Varying a minibinder against a DUF4440 domain-containing protein

The target is a DUF4440 domain-containing protein from Pseudomonadaceae, and the sequence used here may be one domain of it. The site is a helical stretch bearing arginines and leucines, together with nearby loops. All structures and outcomes below are computed predictions, and none has been measured.

Target sequence: MRILLLLLISLSLGACGPSSPDARLNQALEQLQEGIESRDREQVTELLHPQFSAQDQYDNAWAERTLRLMFLQNQRIGVLVSSQTTTIDPAYPERAETTARVTLAGAERFLPNSAGQYDIRLFWLDEDGHWLLRDIDWQRVR

Starting binder, 86 residues: DGLTIPENQAFIEEYEAQKGVNEGKFDAAADRLDEIMASGDQSPEAQAEMAENLRLMQKYEDKIFANYRQIHRHKMNIAALRRAMQ

Backbone model:
Amino acid sequence: MRILLLLLISLSLGACGPSSPDARLNQALEQLQEGIESRDREQVTELLHPQFSAQDQYDNAWAERTLRLMFLQNQRIGVLVSSQTTTIDPAYPERAETTARVTLAGAERFLPNSAGQYDIRLFWLDEDGHWLLRDIDWQRVR
Amino acid sequence: DGLTIPENQAFIEEYEAQKGVNEGKFDAAADRLDEIMASGDQSPEAQAEMAENLRLMQKYEDKIFANYRQIHRHKMNIAALRRAMQ
């Protein structure tokens, strides 16, 4: 009786089920924002797909270096999201797109003079239950 | 542009090599900065060396950005030439 209860408790702890695809994507979005604001490079880069691309020309190596330098140059980084829409493709459920309007706010003078807003598009792939960022594109809003 | 596919590819290889050199220099400066930070040395000499390595990281990041744009331009040239051959 007592040994069986301990085994059942152990199985329950180890048998946590996966969240829904929508919930996992929201967690990935939160992890991305938290990683930037906490200046945790690994928290951001672990979300990047092995074939990650930014603006169709920058890769994982670029992201790693850019984040490393940005976090050293800035003691505080804020991400203000004024709108955000995420859609999982109904025909291809391993694909998702996030569109957002954001304002990057750096407390230090080393961030670009871009107190303006950006329109950002994130393209996600679900790799075996893990949403990874495959592509990012951005454009400055007026 | 006037360059052939093989000529564009040769430029890509040259800029990839330059990017690799610049990446190595960025990494060396970043590693030295990390060593000083980990040592806890707060002397004026250590602070000056940290500032110099941060400057070098920015310098080589700027060169790496230029290498990405150079490589991208030649890749776009090749893509356009291949479309014209269809």
């Amino acid at each position: 009786m007592r040994i069986l209860l301990l085994l059942l408790i152990s199985l329950s702890l180890g048998a946590c089920g996966p969240s829904s695809p929508d919930a996992r994507l929201n967690q990935a979005l939160e992890q991305l924002q938290e990683g930037i604001e906490s200046r945790d490079r690994e928290q951001v880069t672990e979300l990047l797909h092995p074939q990650f691309s930014a603006q169709d020309q920058y890769d994982n190596a670029w992201a790693e270096r850019t984040l490393r330098l940005m976090f050293l140059q800035n003691q505080r980084i804020g991400v203000l999201v004024s709108s955000q829409t995420t859609t999982i493709d109904p025909a291809y459920p391993e694909r998702a797109e996030t569109t957002a309007r954001v304002t990057l706010a750096g407390a230090e003078r080393f961030l670009p003079n871009s107190a303006g807003q950006y329109d950002i598009r994130l393209f996600w792939l679900d790799e075996d239950g893990h949403w990874l960022l495959r592509d990012i594109d951005w454009q400055r809003v007026r | 542009d006037g360059l052939t596919i093989p000529e564009n590819q040769a430029f890509i290889e040259e800029y990839e090599a330059q990017k690799g050199v610049n990446e190595g220099k960025f990494d060396a400066a970043a590693d030295r900065l990390d060593e000083i930070m980990a040592s806890g040395d707060q002397s004026p000499e250590a602070q000056a060396e940290m500032a110099e390595n941060l400057r070098l990281m920015q310098k080589y990041e700027d060169k790496i950005f230029a290498n990405y744009r150079q490589i991208h331009r030649h890749k776009m040239n090749i893509a356009a030439l291949r479309r014209a051959m269809q």

The binder meets the site with two helices. On the first, E23 and F26 engage target R65, A30, D31 and D34 gather around target R68, and L33 touches target L72. On the second, L54 and M57 cover the target's leucine patch, L69 and L72, while E61 pairs with target R65 and Y68 lies against target Y58, D59 and W62. This design is the first lead, and each mutant is built from the current lead and compared with it.

D34E+Y68D appears to improve predicted binding. E34 keeps the salt bridge to target R68 and, being a carbon longer, also reaches target L72. D68 gives up the tyrosine's packing and hydrogen bonds. The binder shifts, bringing D27 to target R68, M37 to target R109 and M50 to target F110. These gains may outweigh the lost ring, though neither mutation can be credited alone. The mutant becomes the current lead.

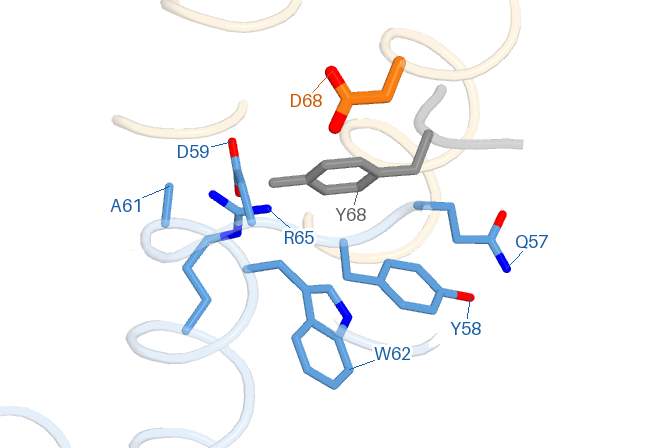
Y68D beside target Y58, D59, W62 and R65, with the old side chain gray, the new one orange and target residues blue. Throughout, dashed lines are the polar contacts of just the one model drawn; the text goes by what most predictions agree on, which may be fewer bonds.

With the current lead as the baseline, H74A+A79E leaves predicted affinity about the same. Both positions are on the second helix and make no lasting contact with the target before or after, which probably explains the tolerance. Neither mutation is kept.

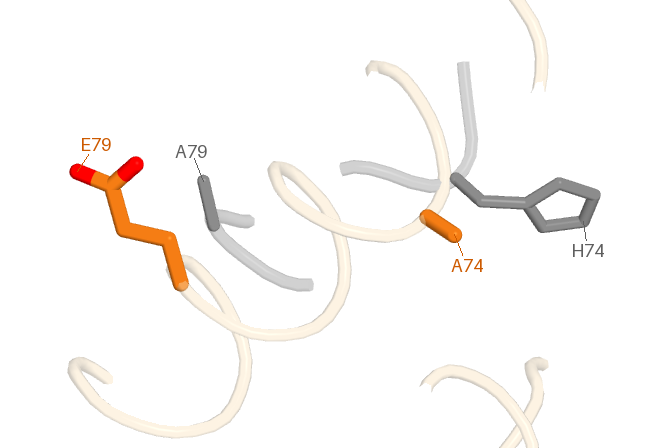
H74A+A79E, with no target residue near enough to draw.

Should the binder carry F26E+E34Q, its affinity is expected to fall sharply. In the lead, F26 rests on target R65 and E34 pairs with target R68. The mutant cannot be placed reliably, so its contacts are unknown, but removing a ring and a paired charge together is a plausible cause. The lead stands.

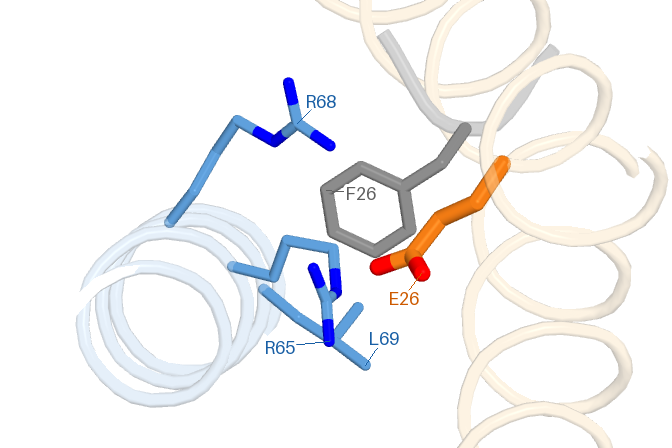
F26E with target R65, R68 and L69.

L54A+M57Y appears to impair modelled binding severely. L54 lies against target L72, Q73 and F110, whereas alanine holds no steady contact. Y57 still covers target L69 and L72 but loses the methionine's contact with target R68. Thinner hydrophobic packing is the likely cost, and the pair is dropped.

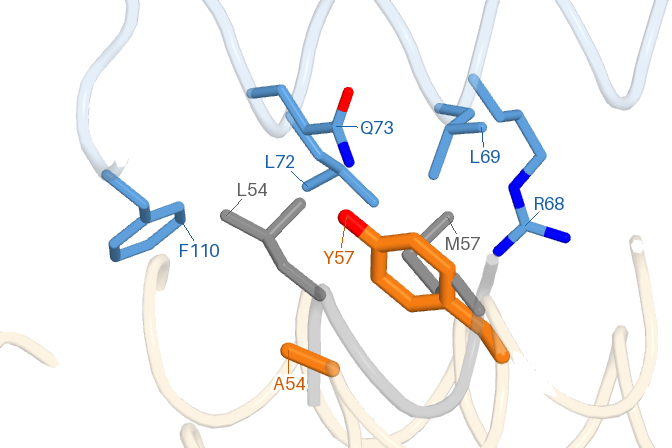
L54A+M57Y with target R68, L69, L72, Q73 and F110.

Against the current lead, L33S+A51G keeps predicted affinity near baseline. Serine still touches target L72, while glycine loses the alanine's contact with target F110. M37 leaves target R109, and E34 gains a salt bridge to target R41. The losses may be minor or offset by that bridge. The lead is unchanged.

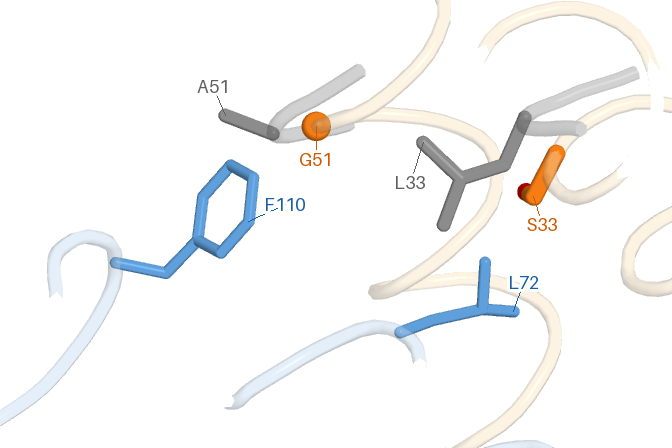
L33S+A51G with target L72 and F110.

If the binder takes A30D+A51S, its computed affinity drops steeply. D30 adds a salt bridge to target R68, which alanine merely touches, but the binder shifts and both D27 and D31 lose their bridges to that arginine. S51 also loses contact with target F110. The added acid may displace existing partners instead of reinforcing them. Both mutations are discarded.

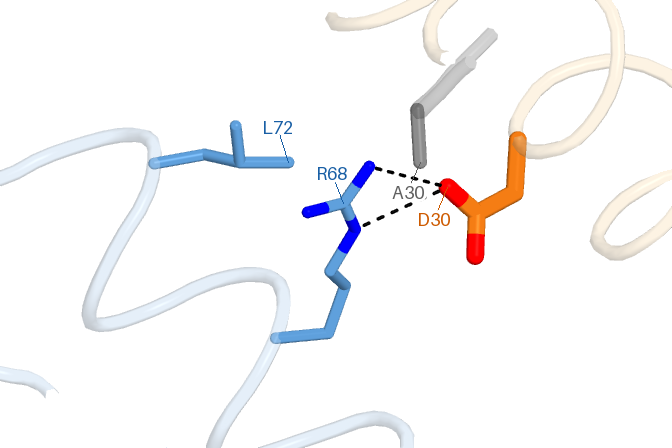
A30D with target R68 and L72.

E23K+E34N appears to weaken predicted binding greatly. The lead's E23 and E34 pair with target R65 and R68, respectively. Lysine reverses the first charge and asparagine removes the second, a likely mismatch for an arginine-rich surface, although no dependable complex emerges to confirm it. The lead is retained.

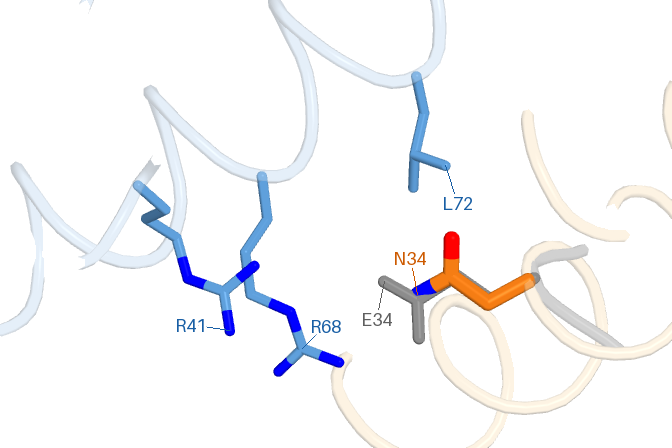
E34N with target R41, R68 and L72.

Relative to the current lead, D31V+Q47F lowers predicted affinity by a wide margin. Valine only grazes target R68, where aspartate forms a salt bridge, and position 47 just brushes target F110 with either side chain. The lost bridge is the more visible explanation, though it is not tested alone. Neither mutation goes forward.

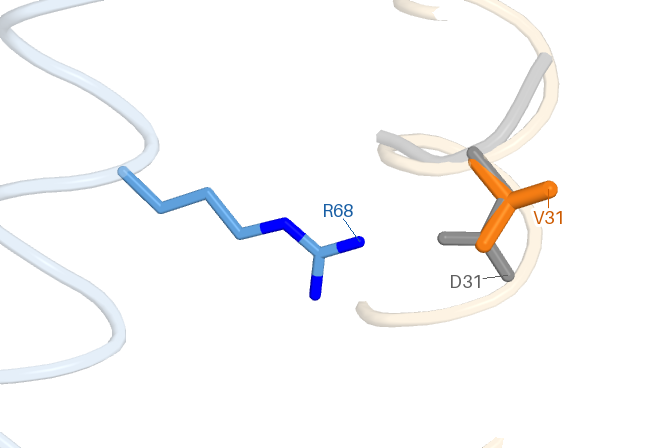
D31V with target R68.

Should the binder carry Q9E+M57L, its affinity is predicted to fall. Position 9 has no stable target contact in either form. The shorter, branched L57 keeps target L69 and L72 but loses target R68, and L54 slips off target L72. In this arrangement, those losses may outweigh gains such as a hydrogen bond from Q58 to target Q73. The lead stays.

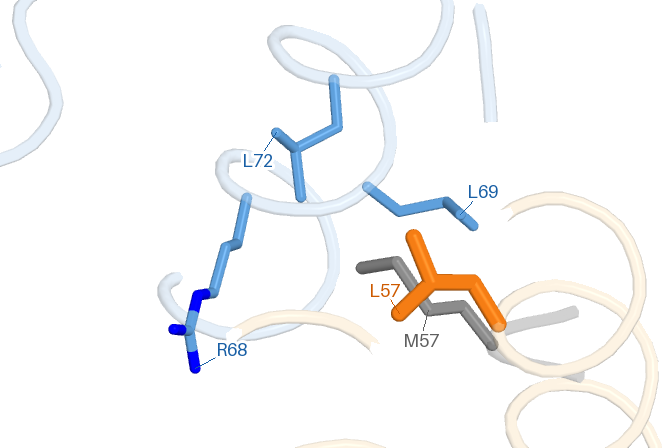
M57L with target R68, L69 and L72.

L54G+I64Y appears to impair computed binding badly. Glycine only skims target L69 and Q73, giving up the leucine's packing, and it also tends to destabilize helices. Y64 rests on target R65 much as isoleucine does. Suspicion therefore falls on position 54, without proof, and the mutant is set aside.

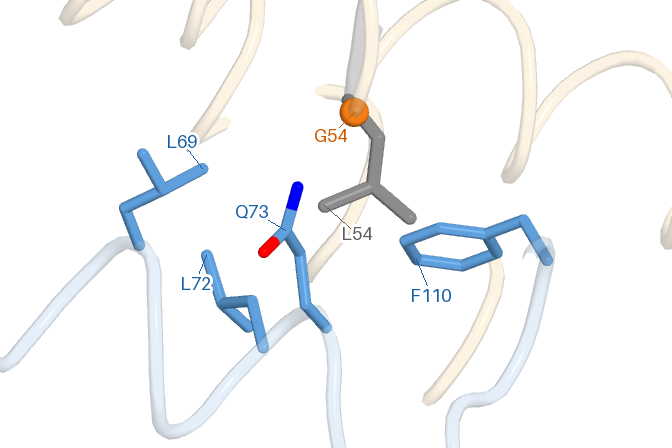
L54G with target L69, L72, Q73 and F110.

With the current lead as the baseline, A30L+E61D lowers predicted affinity sharply. A30 sits against target R68, and E61 pairs with target R65. Leucine may crowd the former arginine and the shorter aspartate may fall short of the latter, but the mutant's placement is too uncertain to tell. It is not kept.

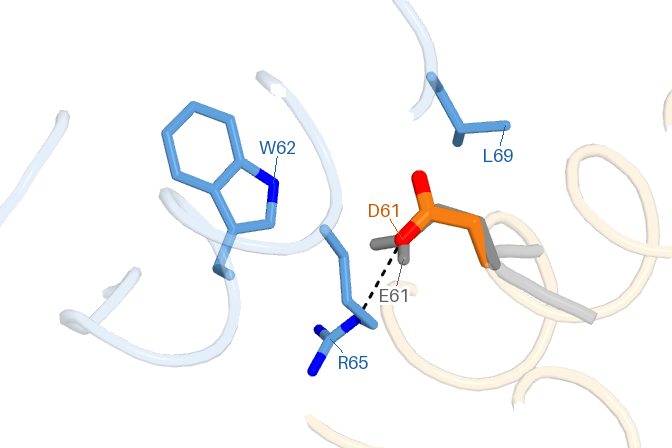
E61D with target W62, R65 and L69.

If the binder carries A30S+M57N, its affinity is expected to fall a long way. S30 still touches target R68, but N57 keeps only target L69 from the methionine's contacts, and E34 leaves target L72. A short polar amide is probably a poor cover for the leucine patch. The lead remains in place.

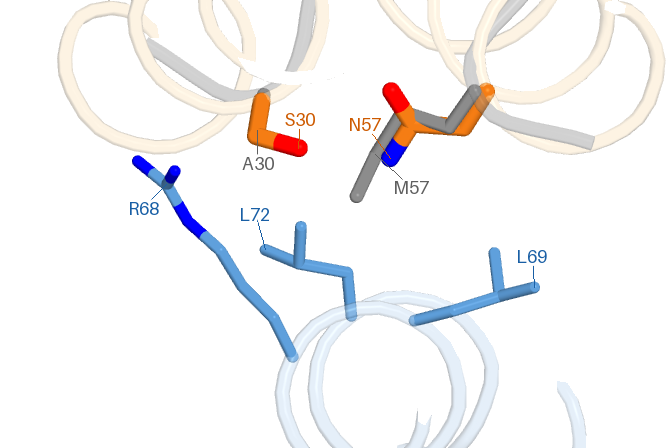
A30S+M57N with target R68, L69 and L72.

D27Q+A30K appears to damage predicted binding heavily. In the lead, both positions face target R68. Glutamine removes a paired charge, and lysine puts a long, positive side chain where a methyl group fits. Repulsion and crowding are plausible, though there is no trustworthy bound structure to check. The pair is dropped.

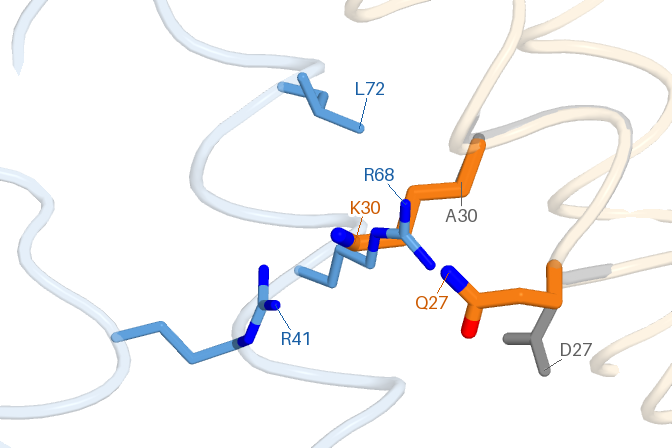
D27Q+A30K, laid onto the lead's pose, with target R41, R68 and L72.

Compared with the current lead, L54Q+F65H lowers modelled affinity. Q54 keeps target Q73 but loses the hydrophobic target residues L72 and F110, while H65 touches target Y58 as phenylalanine does. M37 and A51 also lose their contacts with target R109 and F110. This again suggests that position 54 suits a nonpolar side chain, and the lead stands.

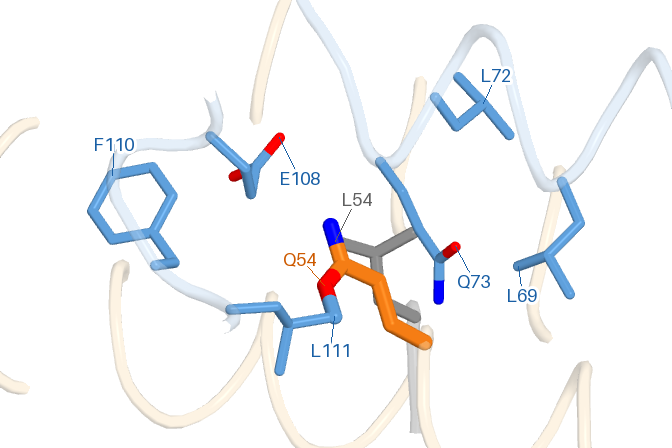
L54Q with target L69, L72, Q73 and F110.

Should the binder carry F26L+Q47K, its predicted affinity will fall steeply. L26 keeps target R65 and adds target L69, while K47 loses a faint contact with target F110. Elsewhere, E61 loses its bridge to target R65, L54 leaves target L72 and M57 leaves target R68. The cost may lie in these indirect changes. Neither mutation is kept.

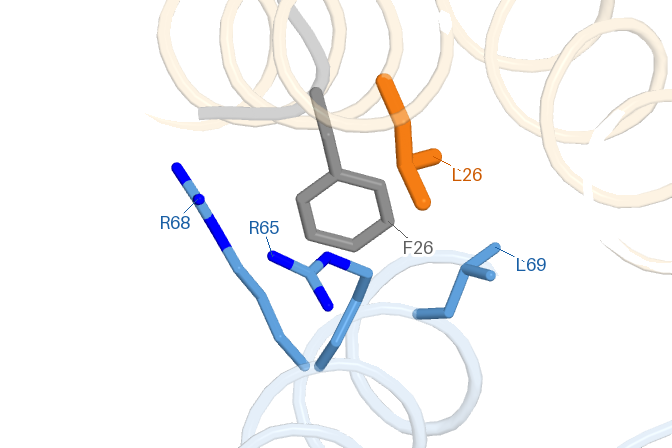
F26L with target R65, R68 and L69.

E61L+D68Y appears to improve predicted binding. L61 trades a salt bridge to target R65 for packing against target R65 and L69, a reminder that arginine has a hydrocarbon stem as well as a charge. Where D68 makes no steady contact, the restored Y68 lies against target Y58, D59 and W62, hydrogen bonding to target D59 and the backbone of target W62. D27 switches from target R68 to target R65, perhaps replacing the lost charge. The two mutations share the credit, and this mutant becomes the current lead.

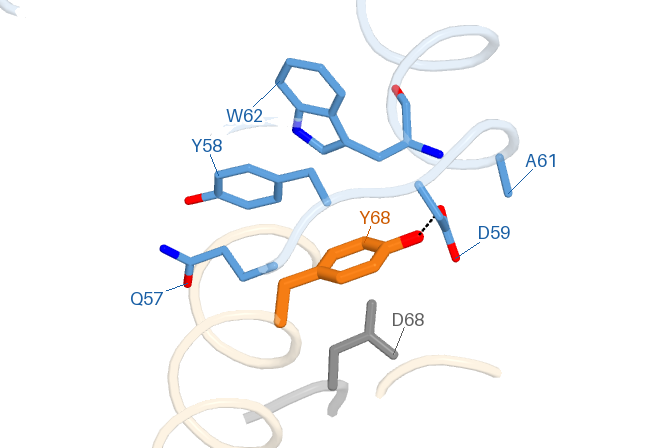
D68Y with target Q57, Y58, D59, A61 and W62.

With this new lead as the baseline, F26I+Y68E lowers predicted affinity greatly. I26 keeps target R65 but loses target L69. E68 still touches target Y58, but it forfeits the tyrosine's hydrogen bonds and puts a negative charge near target D59. L61 loses its packing too. Repulsion and looser packing probably both contribute, and the mutant is discarded.

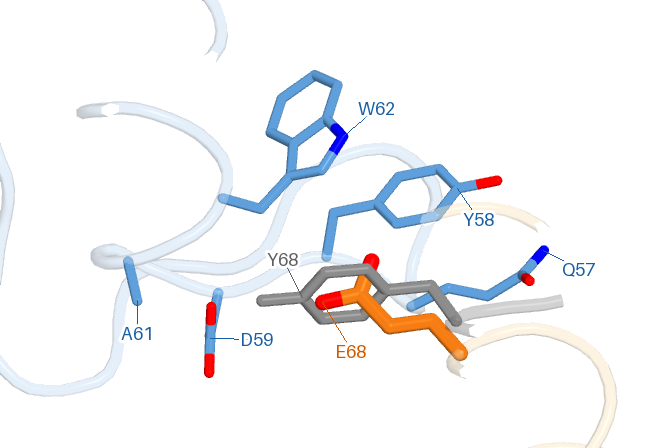
Y68E with target Q57, Y58, D59, A61 and W62.

Should the binder carry M57L+F65L, its affinity is expected to hold about steady. L57 keeps target L69 and releases target L72, which E34 now touches. Position 65 moves from target W62 to target Y58. M57L may cost less here because methionine no longer contacts target R68 in this lead, though its partner mutation also differs. The lead is unchanged.

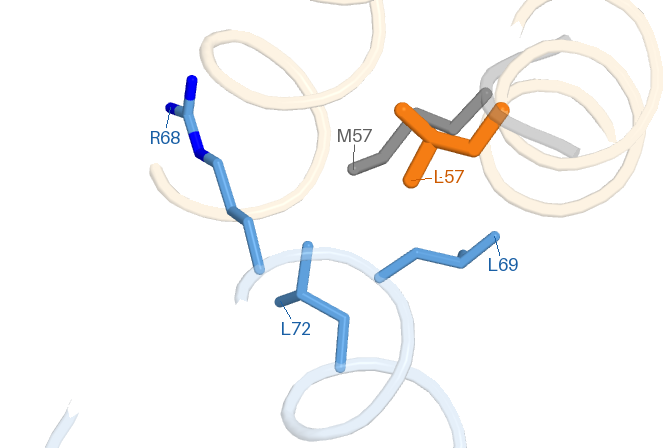
M57L with target R68, L69 and L72.

The best design overall is the lead produced by E61L+D68Y. With tyrosine back at position 68, it differs from the start only by D34E+E61L. It ranks far above the start in predicted binding, and its interface is modelled with confidence.

Final binder: DGLTIPENQAFIEEYEAQKGVNEGKFDAAADRLEEIMASGDQSPEAQAEMAENLRLMQKYLDKIFANYRQIHRHKMNIAALRRAMQ

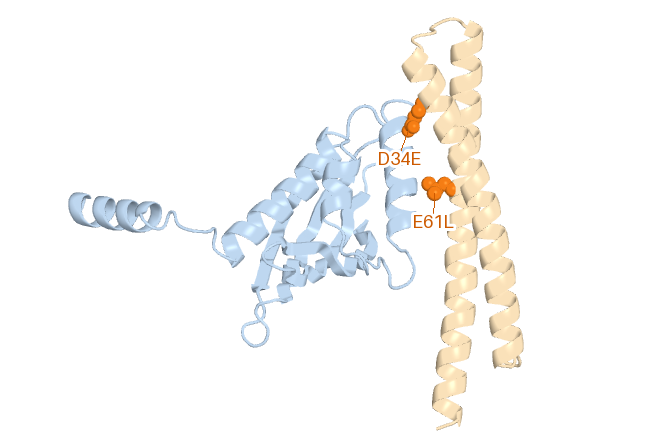
The final complex, with the target pale blue, the binder pale orange and the side chains of D34E+E61L as orange spheres.

The predictions favor a binder that surrounds the target's arginines with acids and covers its leucines with nonpolar side chains, although paired mutations leave each single preference an inference. On the first helix, E23 and D27 pair with target R65, and D31 and E34 with target R68. An aromatic F26 lies on target R65 and L69, and a small A30 fits against target R68. On the second helix, L54, M57 and L61 supply hydrophobic packing across target F110, L72, L69 and R65. Alongside L61, tyrosine is favored at position 68, where it both packs and hydrogen bonds around target D59 and W62.

Binder positions 33, 51, 74 and 79 tolerate the substitutions tried, as do 57 and 65 when both become leucine in the final design. The predictions disfavor neutralizing or reversing the first helix's interface acids, replacing the ring at 26, enlarging position 30, and putting small or polar side chains at 54 or 57. They also disfavor an acid at 68 when it sits close to target D59.